Interviewer: How does a nanobody grip a surface that mixes acidic side chains, aromatic rings and loop backbone, each calling for different chemistry? The target is a bacterial VOC domain-containing protein.

Target sequence: MFFQCAEAFVTIATNNFSELVDFYIQFLSQKPSNYIPNVYAQFQLSGLKIAIFKPKESHLAEFNDSFKSSMSLCLEVKDLETVMSHLENLGHPPFHEITNASHGREVYAYDIDGNRIILHQSHAKGKF

Starting nanobody: EVQLVESGGGLVQAGGSLRLSCVASGIDLENSYMAWYRQPPGNERDWVATIFRELTKYADSVKGRFTVSRDNAKNTLYLQMNSLEPEDTATYYCWDGRHRIWGQGTLVTVSS

Here is the predicted structure of the unmutated complex.
């Protein structure tokens, strides 16, 4: 028997549904799909779907410290400074200095709930 | 109820200092994405500084001169403004990213 999976995507639990969805609308310049107010929303990124949902109250404590999570949303961007400026205008500037490496540059940012977003700009041209 | 109230604005000469306060009600300030914005006369609101837990970030125009901080016991956000310039003249607003609310603003006027 082999593992079978029809679809894989990432979920973000939140107790601040309207606010977090609005952050991603503005950050991604994209309206959500499969939108159910205060329940569920989806965003389609290049090669990745993310979904935002409000968890049952009995499960809320499991999701309450996103800042310490080892998982991150990593976004390959065309121009790191442009995205950093966009986040600054939203009041969510990246907090760390840009890290330079042989494969590209990166910086950490955080959404309103403290979920980490790693912004990466590859040295490799042509992805865009 | 969620509320933000700014204070500490006033008239100051260029090169002077002011400390703005933002008292929060109904907000867990330590775990909220908090920011200061300012609106110069006749212009749009500009981002000034953000604080989230132990992390801070500043707009280039204020870096090195302004410091954002938080007193969790008083549930109060501060903006320490040093080396003020006439271009810093604006109404300063506190903003809570979690609830997306603004305070009423406090006017800072820097005379040359």
């Amino acid at each position: 028997m082999f593992f079978q999976c029809a679809e894989a995507f990432v979920t973000i639990a939140t107790n601040n549904f309207s606010e977090l969805v609005d952050f991603y609308i503005q950050f991604l310049s994209q309206k959500p799909s499969n939108y159910i107010p205060n329940v569920y929303a989806q965003f389609q990124l290049s090669g990745l779907k993310i979904a935002i949902f409000k968890p049952k109250e009995s499960h809320l404590a499991e999701f309450n410290d996103s800042f310490k999570s080892s998982m991150s949303l990593c976004l390959e961007v065309k121009d790191l400074e442009t995205v950093m400026s966009h986040l600054e205008n939203l009041g969510h500037p990246p907090f760390h200095e840009i890290t330079n490496a042989s494969h590209g540059r990166e910086v950490y940012a955080y959404d309103i709930d403290g979920n980490r977003i790693i912004l990466h700009q590859s040295h490799a041209k042509g992805k865009f | 109820e969620v509320q933000l109230v700014e204070s500490g604005g006033g008239l100051v000469q260029a090169g002077g200092s002011l400390r703005l306060s933002c008292v929060a009600s109904g907000i867990d300030l330590e775990n909220s994405y908090m920011a200061w914005y300012r609106q110069p006369p006749g212009n749009e609101r500009d981002w000034v500084a953000t604080i989230f837990r132990e992390l801070t970030k500043y707009a280039d125009s204020v870096k090195g001169r302004f410091t954002v901080s938080r007193d969790n016991a008083k549930n109060t956000l501060y903006l320490q403004m040093n080396s003020l310039e006439p271009e810093d003249t604006a109404t300063y607003y506190c903003w809570d990213g979690r609830h997306r609310i603004w305070g009423q603003g406090t006017l800072v006027t820097v005379s040359s």

Designer: Every structure and effect here comes from computation, with no experiment behind it. Residues are numbered sequentially along each chain, not by an antibody scheme. Each step is compared with the baseline, the best design so far.

Interviewer: Take Y33N+F52K+R98M, one mutation in each of the nanobody's CDR loops. The start has no reliable pose, so the old residues have no known partners. Does this compromise binding?

Designer: Yes, the prediction is worse. The variant has no reliable pose either, so contacts cannot explain the drop. The start remains the baseline.

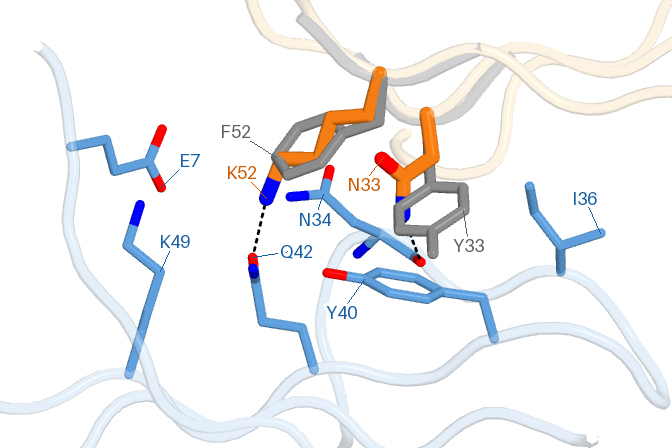
Y33N+F52K near target I36, Y40 and Q42, with the old binder laid onto the new pose; old side chains are gray, new ones orange and target residues blue. The close-ups each come from a single predicted structure, whose polar contacts are dashed; the discussion ignores those that don't recur across predictions.

Interviewer: What affinity change is expected for H99K, at a CDR3 histidine with no established partner?

Designer: A predicted increase. K99 forms a salt bridge with target E19. Lysine is longer than histidine and more dependably positive, which probably suits this acidic helix. It becomes the baseline.

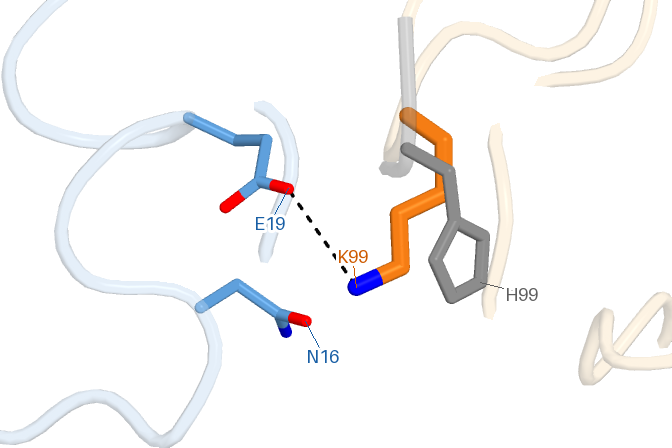
H99K with target N16 and E19.

Interviewer: In F52W+K99S, CDR2's F52 lies against target F67, F95, Y110 and G114, while K99 pairs with E19. Is it worth synthesizing for tighter binding?

Designer: Probably not; predicted binding looks unchanged, so the baseline stays. W52 keeps the same partners and S99 has no lasting contact. Elsewhere, nanobody R53 and L55 lose contacts while Y33, Y37 and K57 gain some, so the changes may cancel.

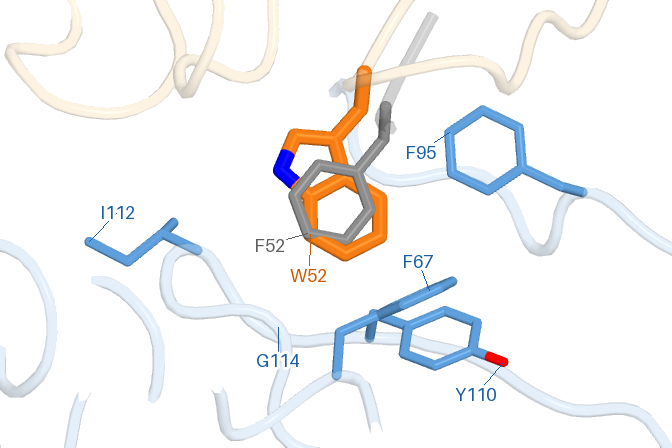
F52W with target F67, F95, Y110 and G114.

Interviewer: Consider R98Y+K99A+R100I. R98 touches target N16, hydrogen-bonds to the I112 backbone and pairs with D113. K99 pairs with E19, and R100 bonds to the L90 backbone. Does binding suffer?

Designer: Yes, severely in the prediction, and no dependable pose remains. Removing three positive charges beside an acidic surface is a plausible cause, though no single mutation can be blamed.

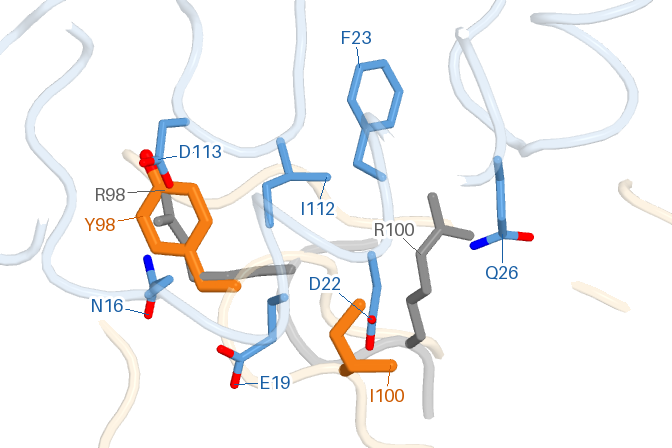
R98Y+R100I with target E19, D22, I112 and D113.

Interviewer: F52G+R98Y changes the ring beside target F67, F95 and Y110, and the arginine paired with D113. What should happen to affinity?

Designer: A large predicted decrease, with the pose uncertain. Glycine offers the aromatic patch no side chain, and tyrosine cannot form a salt bridge. Either loss could matter.

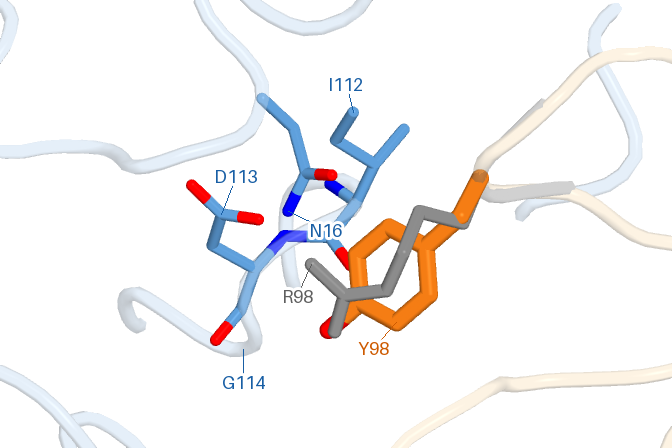
R98Y near target N16, I112 and D113, with the variant laid onto the earlier design's pose.

Interviewer: In R53N+E54Q+W95M, nanobody R53 pairs with target D65 and touches F67, E54 grazes F67, and W95 rests on G91. Is this one worth making?

Designer: Probably not; it is predicted to match the baseline, which stays. N53 only brushes F67, Q54 has no stable partner, and M95 skims L90 and G91. Nanobody Y37 and T50 gain hydrogen bonds to the G91 backbone, which may compensate. The D65 bridge seems dispensable.

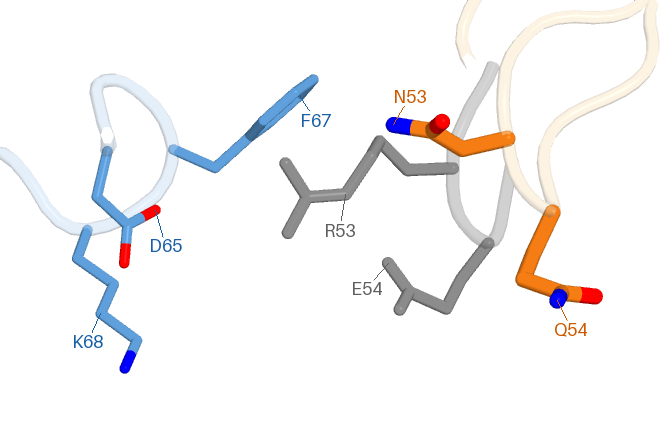
R53N+E54Q with target D65, F67 and K68.

Interviewer: Does F52I+L55I compromise binding? Both old residues contact target F67, F95 and Y110, and F52 also meets G114.

Designer: Yes, the prediction is weaker and the pose becomes unreliable. Isoleucine is hydrophobic, but it branches near the backbone and has no flat face, so shape may matter as well as greasiness.

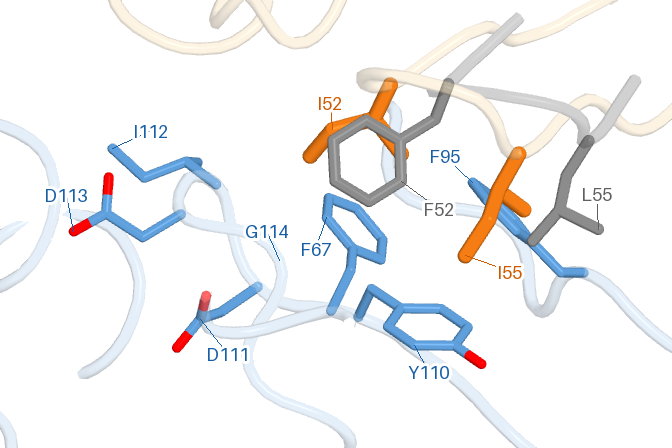
F52I+L55I with target F67, F95 and Y110.

Interviewer: What change is expected from F52W+L55M, at the same two residues on that aromatic patch?

Designer: A large predicted increase, making this the baseline. W52 keeps all four partners, while M55 touches only F95. Nanobody Y37 gains hydrogen bonds to the target backbone at N89 and G91, T50 gains one at G91, and R53 loses its D65 bridge. A broader ring beside a flexible methionine may seat the nanobody better, but neither mutation is tested alone.

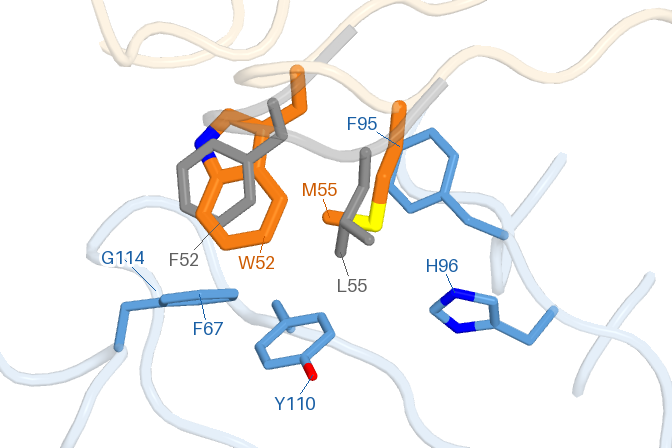
F52W+L55M with target F67, F95, Y110 and G114.

Interviewer: In Y33L+G97S, CDR1's Y33 sits against target H92 and F95 and hydrogen-bonds to the Y110 backbone. G97, in CDR3, grazes I112. Is it worth synthesizing?

Designer: No, it probably binds far worse, and the model finds no trustworthy pose. Leucine lacks both ring and hydroxyl, while serine may crowd a spot that glycine fits.

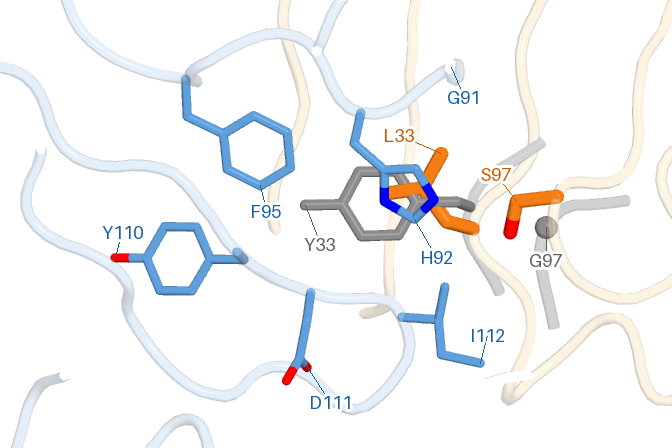
Y33L+G97S with target H92, F95, Y110 and I112.

Interviewer: Does Y33F+W52N compromise binding? Y33 has those same contacts, and W52 covers target F67, F95, Y110 and G114.

Designer: Yes, the predicted loss is large and the pose is in doubt. F33 lacks the hydrogen-bonding hydroxyl, and small, polar N52 seems a poor match for aromatic rings. Their effects cannot be separated.

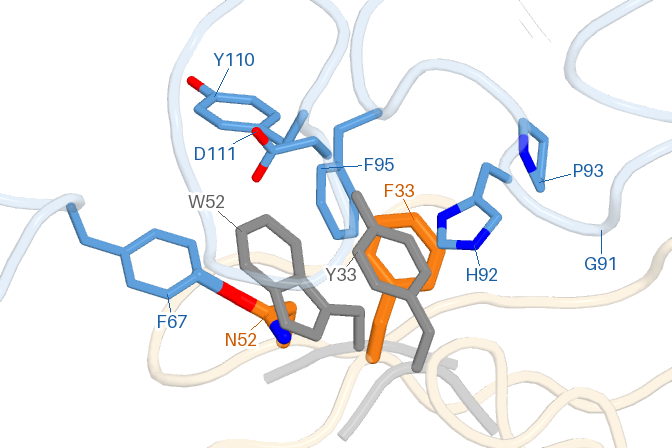
Y33F+W52N with target F67, H92, F95 and Y110.

Interviewer: Now Y33L+R98N+R100S. Y33 meets target H92, F95 and Y110, and R98 pairs with D113. In this baseline, R100 lies along E19 and D22, salt-bridges D22 and hydrogen-bonds to Q26. What is the expected change?

Designer: A steep predicted decrease. L33 retains only H92, N98 bonds to the I112 backbone, and S100 holds nothing steadily. Lost aromatic contact and two lost salt bridges may all contribute.

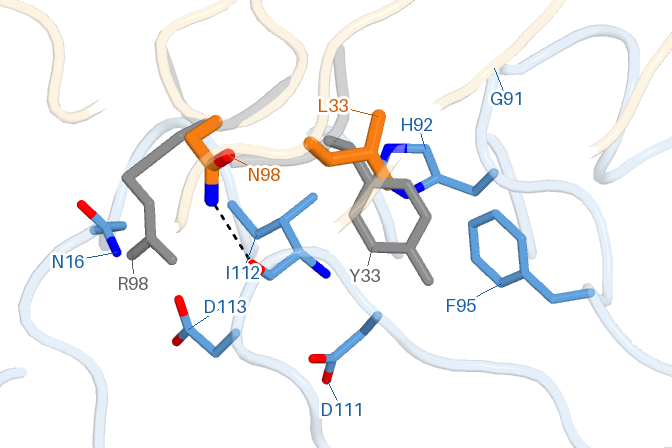
Y33L+R98N with target H92, F95, I112 and D113.

Interviewer: Y33T+T50N+G97S changes that tyrosine, the glycine near target I112, and T50, which bonds to the G91 backbone and touches P93 and F95. Is it worth making?

Designer: No, predicted binding is much weaker, without a settled pose. Threonine probably cannot span what tyrosine does, and asparagine lacks T50's methyl group, but the cause stays uncertain.

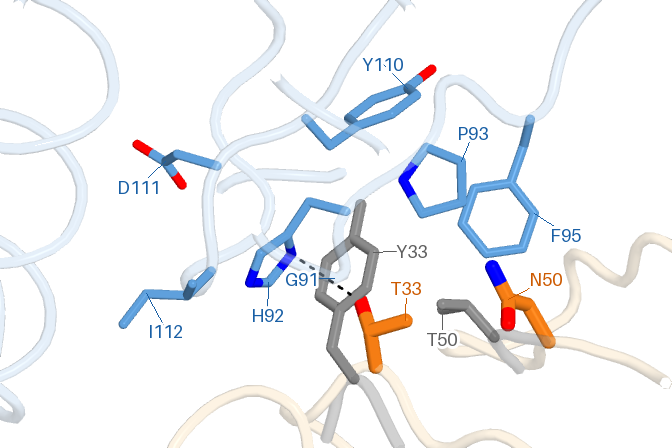
Y33T+T50N with target G91, H92, P93 and F95.

Interviewer: Does Y33P alone, replacing the ring against target H92 and F95 and its bond to Y110, compromise binding?

Designer: Yes, heavily, by prediction. P33 keeps only H92, and a new contact between W52 and target D113 does not make up for it. This isolates position 33, although proline may distort the loop as well as removing contacts.

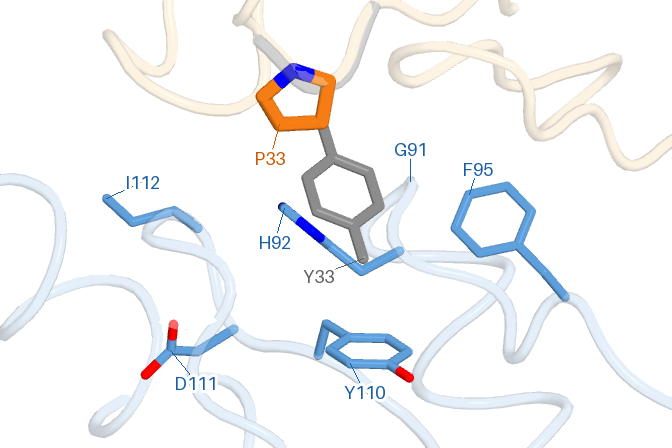
Y33P with target H92, F95 and Y110.

Interviewer: What is expected for R100T, at the arginine that engages target E19, D22 and Q26?

Designer: A predicted decrease. T100 just brushes E19. Short and uncharged, it probably cannot reach along the helix as arginine does.

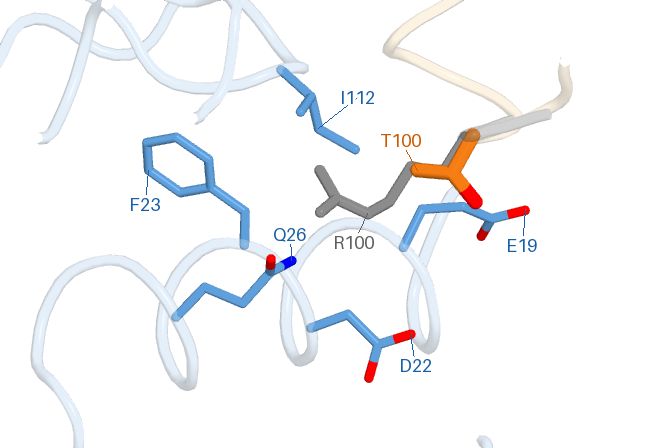
R100T with target E19, D22 and Q26.

Interviewer: In N31D+Y33H+R53L, N31 has no steady partner, Y33 meets target H92, F95 and Y110, and R53 touches F67. Is it worth synthesizing?

Designer: Yes, likely so: predicted binding is far better, and it becomes the baseline. H33 hydrogen-bonds to H92 and nestles against H92, F95 and Y110. L53 keeps F67, and D31 has no steady partner either. Nanobody Y37, W95 and R100 gain contact with N89, H92 and F23 respectively, while R98 loses its D113 bridge. A compact polar ring at 33 and a nonpolar neighbor for F67 make chemical sense, but the three mutations share the credit.

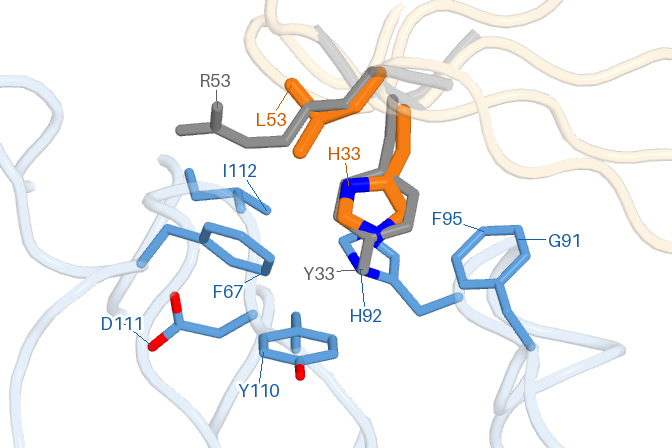
Y33H+R53L with target F67, H92, F95 and Y110.

Interviewer: Does W95Y+R100Q compromise binding? W95 rests on target G91 and H92. R100 runs along E19, D22 and F23, bridging to D22 and bonding to Q26.

Designer: No, it is predicted to match the baseline, which stays. Y95 only skims L90, and Y37 loses its packing against N89. Q100 touches E19 and hydrogen-bonds to its backbone. Glutamine may succeed where threonine falls short because it is longer, though the contacts do not fully explain the tie.

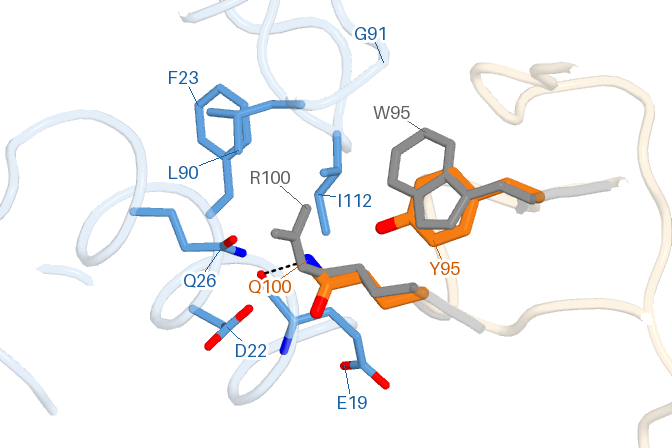
R100Q+W95Y with target E19, D22, Q26, L90 and G91.

Interviewer: Which design is best overall?

Designer: The one carrying N31D+Y33H+F52W+R53L+L55M+H99K. Its modelled interface is confident, and its predicted binding far exceeds the start's.

Final nanobody: EVQLVESGGGLVQAGGSLRLSCVASGIDLEDSHMAWYRQPPGNERDWVATIWLEMTKYADSVKGRFTVSRDNAKNTLYLQMNSLEPEDTATYYCWDGRKRIWGQGTLVTVSS

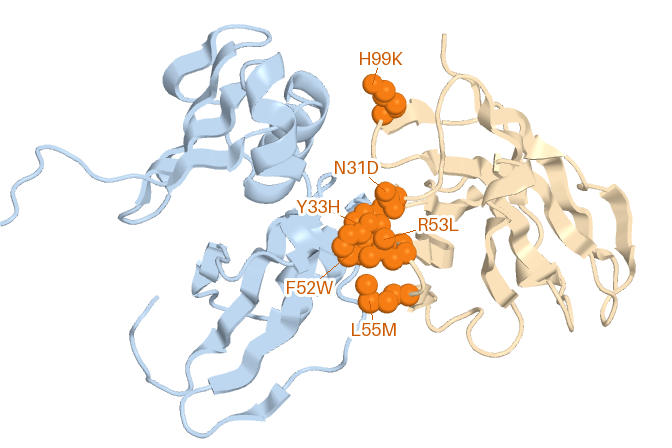
The final complex, with the target pale blue, the nanobody pale orange and side chains that differ from the start as orange spheres.

Interviewer: So what does this target want from a binder?

Designer: The predictions favor covering target F67, F95 and Y110 with a large aromatic at nanobody position 52, flanked in the best design by L53 and M55. At 33 they favor a ring that can hydrogen-bond, histidine or tyrosine, beside target H92. Nanobody Y37 and T50 bond to the backbone of the target's N89 to G91 stretch, with W47, K57 and W95 adding nearby packing.

On the acidic helix they favor long polar side chains, with K99 at E19 and R100 at D22 and Q26, though variants lacking either charge can tie when other residues change too. Bridges to D65 and D113 appear optional. Avoid proline at 33 and threonine at 100. On the evidence of combined mutations, also avoid other nonaromatic residues at 33 or 52, serine at 97, and stripping CDR3 of several positive charges at once.